A minibinder against a bacterial ASCH domain protein

The starting design was a 67-residue minibinder, modelled with its fourth strand lying along the N-terminal segment of its target, a bacterial ASCH domain-containing protein. Nothing here was measured: the structures and the effects on binding were all computed.

Target sequence: MLIRKPVLEKIVAGEVTLAFRRWKRPTVRSGGRLRTAVGELAIHDVSIVAPESLTADDARAAGHASLDALRKELAGEGEIYRISLSYAGADGRAALREETEFDEAQLATLHGKLRRIDERLERPGWTRNTLRLIGENPGRRAQELADLLGMEKAAFKTEVRRLKELGLTESLETGYRLSPRGWKVLEGA

Starting binder sequence: DLLDKVKDYLDDDELGKVRQPDSEKPGKSISVTFDPKKDAFNVKTSKGDYYFLIEDQLIEFAKELAQ

In silico complex, binder last:
Amino acid sequence: MLIRKPVLEKIVAGEVTLAFRRWKRPTVRSGGRLRTAVGELAIHDVSIVAPESLTADDARAAGHASLDALRKELAGEGEIYRISLSYAGADGRAALREETEFDEAQLATLHGKLRRIDERLERPGWTRNTLRLIGENPGRRAQELADLLGMEKAAFKTEVRRLKELGLTESLETGYRLSPRGWKVLEGA
Amino acid sequence: DLLDKVKDYLDDDELGKVRQPDSEKPGKSISVTFDPKKDAFNVKTSKGDYYFLIEDQLIEFAKELAQ
Repeated sequence: MLIRKPVLEKIVAGEVTLAFRRWKRPTVRSGGRLRTAVGELAIHDVSIVAPESLTADDARAAGHASLDALRKELAGEGEIYRISLSYAGADGRAALREETEFDEAQLATLHGKLRRIDERLERPGWTRNTLRLIGENPGRRAQELADLLGMEKAAFKTEVRRLKELGLTESLETGYRLSPRGWKVLEGA
Repeated sequence: DLLDKVKDYLDDDELGKVRQPDSEKPGKSISVTFDPKKDAFNVKTSKGDYYFLIEDQLIEFAKELAQ
């Protein structure tokens, strides 16, 4: 589910509580969560509504200037879905980067995930070597890091994204850096 | 893959416009800019739409463009 930035800001402020989408298939569900660049949204209800049932109050609650503006946005094919939503706080994946305290079971689980990456790539020690390289060379271009590891740039970036999903790396405008969690894992390796 | 191309543009820190792979509609473009503090992408369309997307949503956006 894609939300325009001005509307997303109004959702965070509590000013927008509805969204309307014409979809062939919904991309969110009642009781679900939606991750966004500003945090998580709680999806309270997703229901099909008739086009004639739309009101000016619906348009306002969805951040549109008028009912006509809402109706223009709903051009296309499929059912009209009414989505009730609210801001639910920070994205838990963003907090993961700051987690540096591990018990033995947590560390063993994370180490196992890193080992599986190395095994799938058929490159022993790749995760450790990459974390060290990023830590020693923050902001260095992805092409240069890939060359140092004997790896194609696209493949390298794909696998670094897996480290990012584990909360170990952060993307910069150019290149990468280790998160606090990434430094902790590298030290304990 | 269009998703890989979008990611490549954003990693190079060039404020590139991602051209649609529709040869029948030349000039349709998208401006994408990475925000490292938010770990998110500012996406502006030729229609004037403005999105602020995490990587997962950028993938969804690219899939919708490919339709």

On that strand, Y50 formed a backbone hydrogen bond with target K5, while Y51, F52 and L53 covered target L2 through K5 and A37. The binder's second helix also leaned on target L2. Elsewhere, binder F34 rested against target S171 and L172, and several acidic side chains paired with basic ones on the target. Each trial altered the best design so far.

The first trial combined Y51D and I54Y. Binder Y51 had lain against target L2, I3 and R4, and I54, in the following loop, against R35 and A37. Predicted affinity fell sharply, and the binder could not be placed reliably. Either lost nonpolar contact or added bulk may have been responsible.

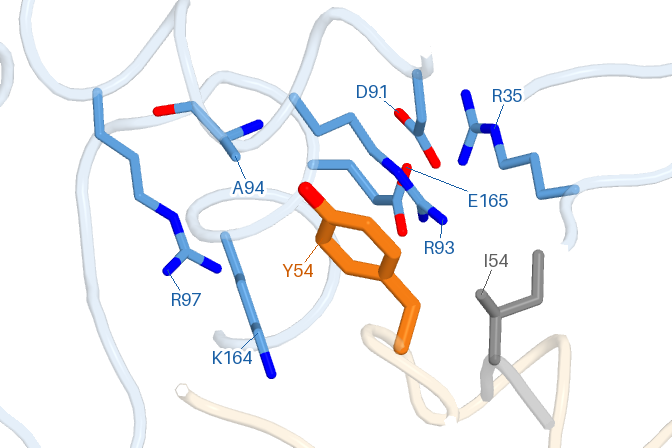
I54Y near target R35, D91, R93 and R97, with the old side chain gray, the new one orange and target residues blue. Each close-up shows one of several predicted models, with close polar atoms joined by dashes; some don't hold up in repeat predictions, and the text doesn't count them.

Y51R altered only the tyrosine facing target L2, I3 and R4. The predicted effect was strongly negative, with no dependable binding arrangement. Arginine was probably a poor replacement for an aromatic ring beside the positively charged R4.

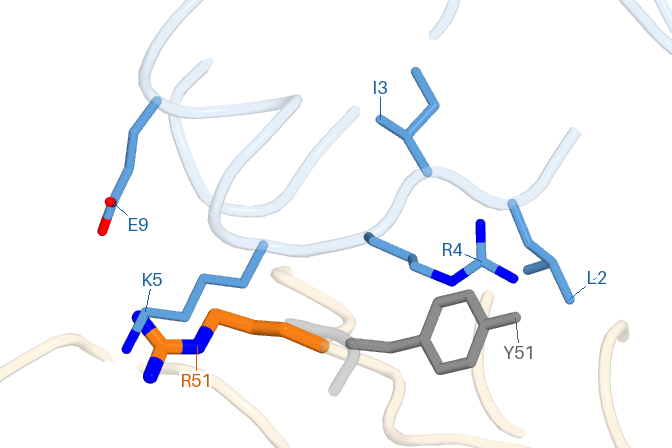
Y51R laid onto the earlier design's pose, beside target L2, I3, R4 and K5.

D49A removed a fourth-strand carboxylate that formed a salt bridge with target R4. Predicted affinity was essentially unchanged, and the substitution was not kept. Alanine only grazed R4, while binder D13 gained a hydrogen bond to the backbone of target Q143. The bridge was apparently dispensable, or its loss was offset.

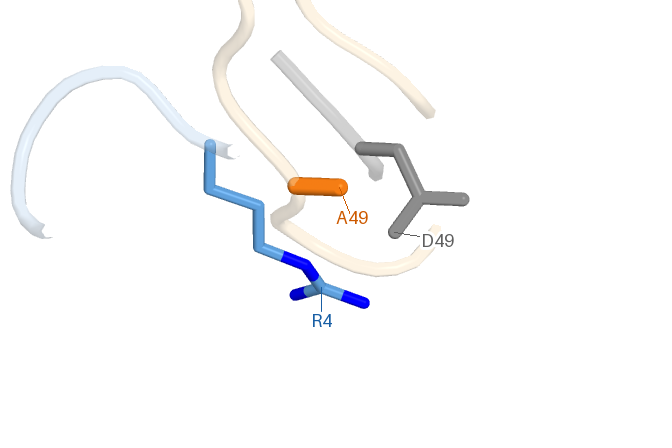
D49A beside target R4.

Y50L replaced the tyrosine that both lay against target K5 and hydrogen-bonded to it. Predicted affinity rose, and this became the best design so far. Leucine retained only the bond between backbones, and binder E60 stopped resting against target M1. These losses did not explain the gain, but suggested that the tyrosine's side-chain contacts were expendable.

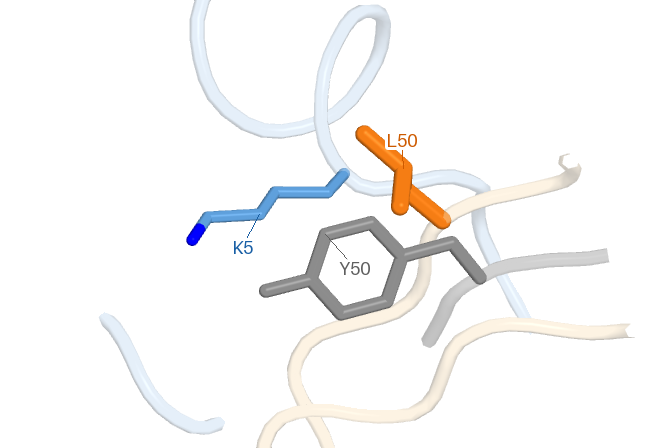
Y50L beside target K5.

In the second helix, Q57F put a ring in place of a glutamine that touched target L2. A large fall in predicted affinity followed, and the binder's position became uncertain. Although leucine is a natural partner for phenylalanine, this site may have needed a slimmer or more polar side chain.

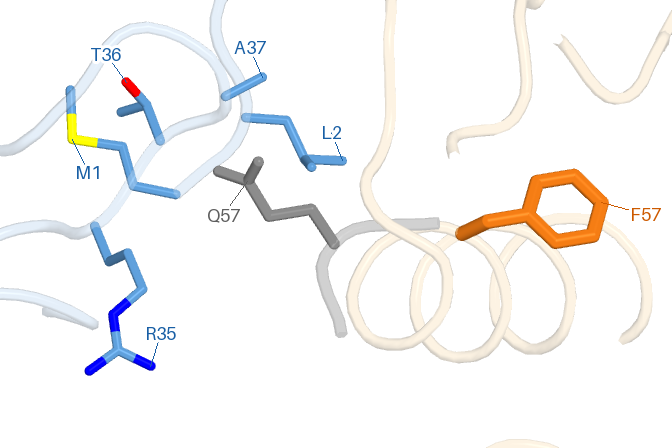
Q57F laid onto the earlier design's pose, near target M1, L2, R35, T36 and A37.

N42D placed a charge on the third strand, where asparagine had hydrogen-bonded to target K5. The predicted effect was neutral, so N42 stayed. Aspartate formed a salt bridge with the same lysine, its attraction perhaps cancelled by the cost of drawing a charge out of water.

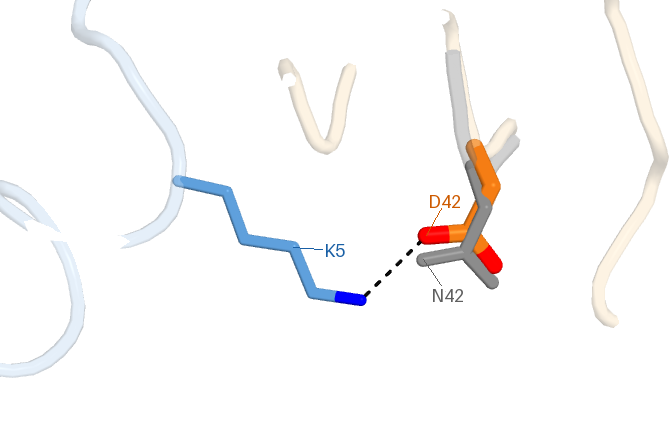
N42D beside target K5.

Y51W enlarged a ring that, in the best design so far, contacted target I3 and R4. The predicted effect was positive, and W51 was carried forward with L50. Tryptophan reached L2 as well, and its broader face probably covered this segment better. Binder D13 also gained a salt bridge with target R141, and binder I54 a contact with target T36.

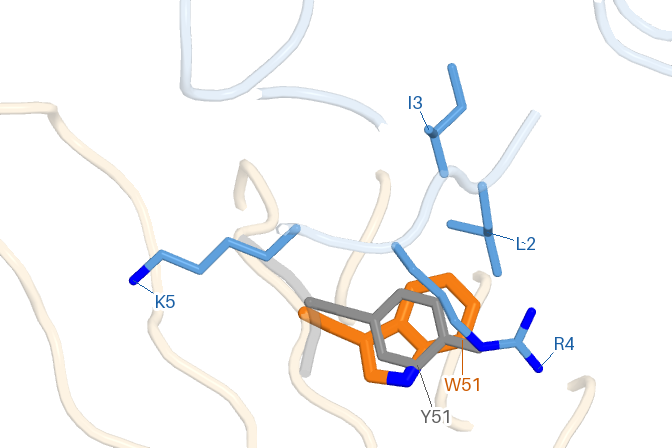
Y51W alongside target L2, I3, R4 and K5.

W51F then exchanged the indole spanning target L2, I3 and R4 for a single ring. Predicted affinity fell. Phenylalanine held I3 and R4 but lost L2, supporting the inference that ring area mattered. Farther away, binder F34 lost contact with target L172.

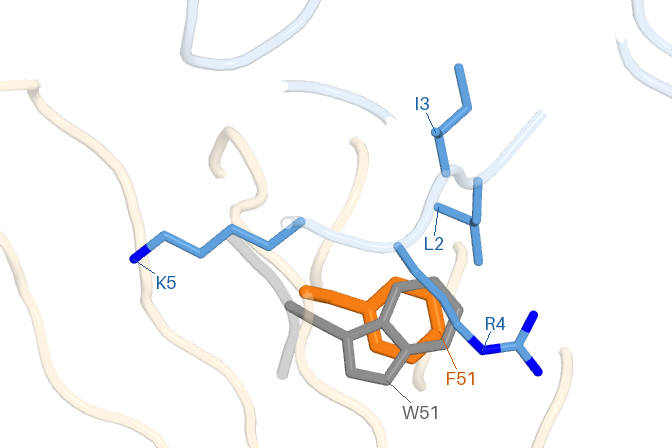
W51F alongside target L2, I3, R4 and K5.

L10K changed a first-helix residue whose backbone hydrogen-bonded to target K157. Its predicted effect was negative. That bond disappeared, as did backbone hydrogen bonds from binder D11 and D12 to the target's K153 and K157 patch, although D11 gained a bond to target A142. The new lysine may have been repelled by those of the target.

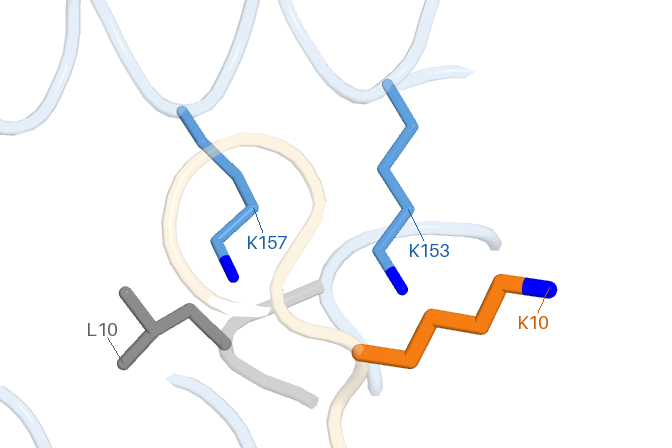
L10K near target K153 and K157, with the old binder laid onto the new pose.

F34S and F52M came together. F34, on the second strand, had touched target S171 and L172, and F52, on the fourth, K5 and A37. Predicted affinity fell steeply. Methionine kept both partners, whereas serine merely brushed target E173. Binder D13 lost its salt bridges, and binder L15 its backbone bond to E173. This pointed toward position 34, without clearing F52M.

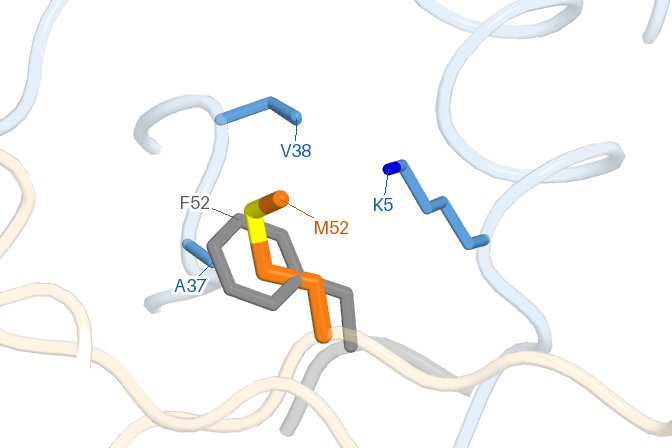
F52M near target K5, A37 and V38.

F34M, made alone, replaced the ring against target S171 and L172 with a flexible nonpolar chain. The predicted effect was negative. Only the S171 contact survived, and binder G16 lost a backbone bond to target E173. The ring probably helped seat the binder on this stretch.

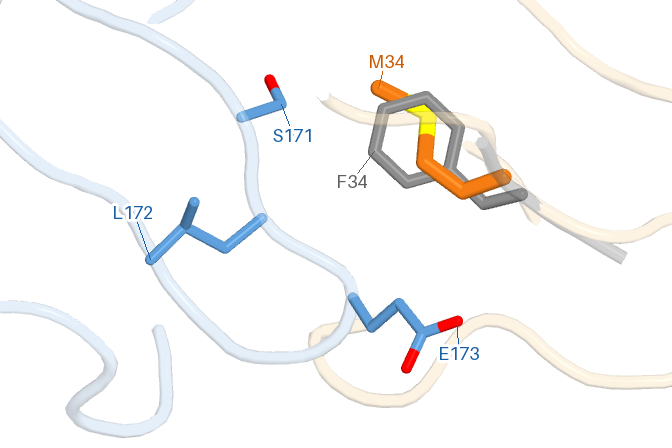
F34M beside target S171, L172 and E173.

L50F returned a ring to the position whose backbone paired with target K5. Predicted affinity fell, although the pairing persisted and the contacts offered no explanation. Since leucine outperformed both tyrosine and phenylalanine, a smaller aliphatic side chain seemed to suit this position.

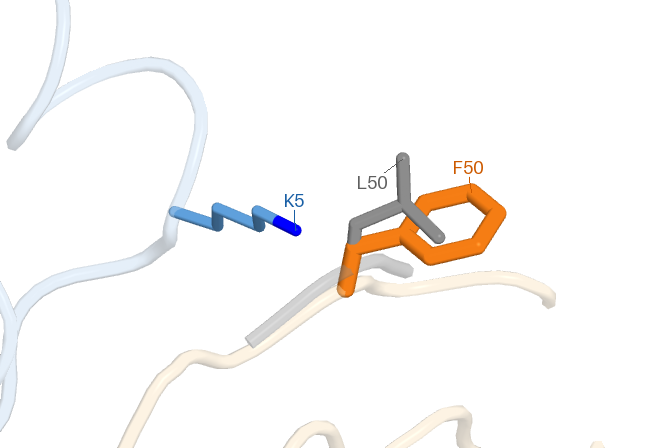
L50F beside target K5.

I54W enlarged the loop residue nestled against target R35, T36 and A37. The result was a large fall in predicted affinity. Tryptophan kept those contacts and added target D91 and R93, but binder A40 lost target A37, and binder E60 lost M1 and L2. Its bulk may have displaced neighbouring parts of the interface.

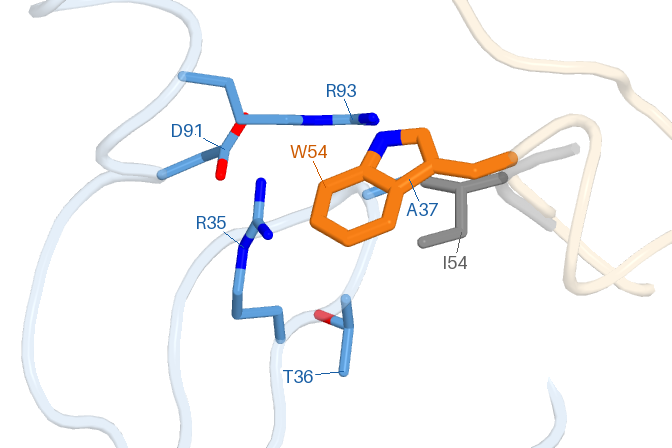
I54W among target R35, T36, A37, D91 and R93.

L53N introduced a polar group on the fourth strand, where leucine made only glancing contact with target L2 and A37. The predicted effect was strongly negative, and no reliable complex emerged. Such slight contacts could hardly account for this, so leucine may have supported the binder's own fold.

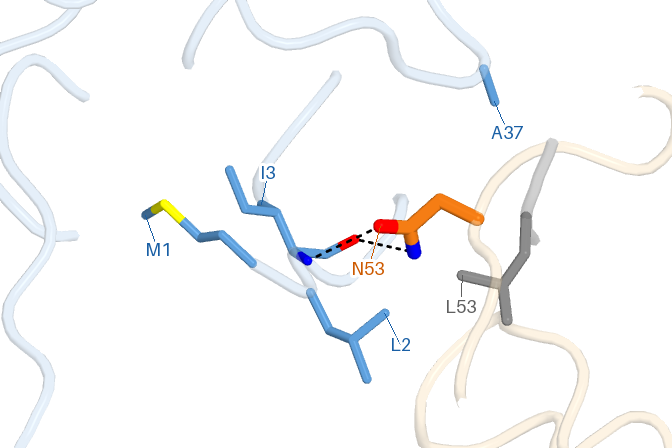
L53N near target M1, L2, I3 and A37.

Q20L and E64D were tried jointly. Q20, on the first strand, had no consistent target partner, and E64, in the second helix, scarcely reached target L2. Predicted affinity rose, and both were kept. Neither new residue added a contact, while binder G16 and P36 lost theirs with target E173. The interface did not explain the gain, and neither substitution could be credited alone.

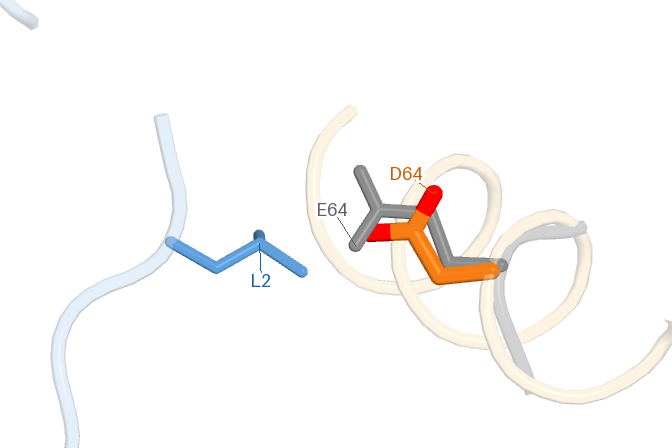
E64D near target L2.

The best design overall carried Q20L, Y50L, Y51W and E64D. Its interface was modelled with confidence, and its predicted affinity stood far above that of the starting design.

Final binder sequence: DLLDKVKDYLDDDELGKVRLPDSEKPGKSISVTFDPKKDAFNVKTSKGDLWFLIEDQLIEFAKDLAQ

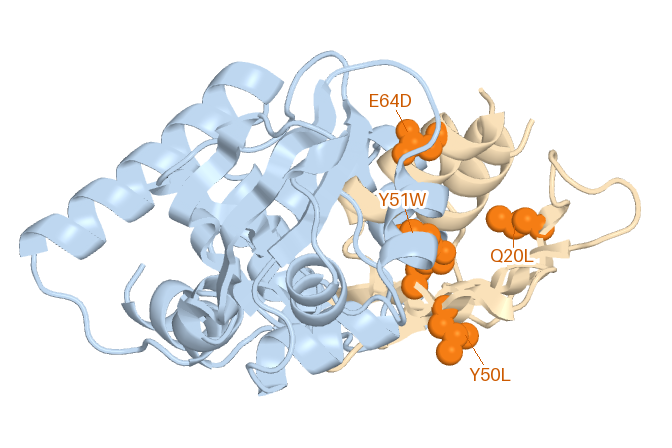
The final complex, with the target pale blue, the binder pale orange and the side chains changed from the start as orange spheres.

For this target, the predictions favored a binder strand paired with the backbone of target K5. It carried leucine rather than a ring at 50, a broad tryptophan at 51 across target L2 to R4, and the nonpolar F52 and L53. Beyond the strand, they favored a compact isoleucine at 54 against target R35 to A37, glutamine over phenylalanine at 57, and an aromatic ring at 34 against target S171 to E173. Binder D11, D13, D39 and E55 met the target's basic surface, though their individual contributions went untested.

The changes to avoid, by the same predictions, were positive charge at 10 or 51, large rings at 54 or 57, a polar side chain at 53 and loss of the ring at 34. Salt bridges to target R4 and K5 made little difference, and more contact did not reliably mean higher predicted affinity.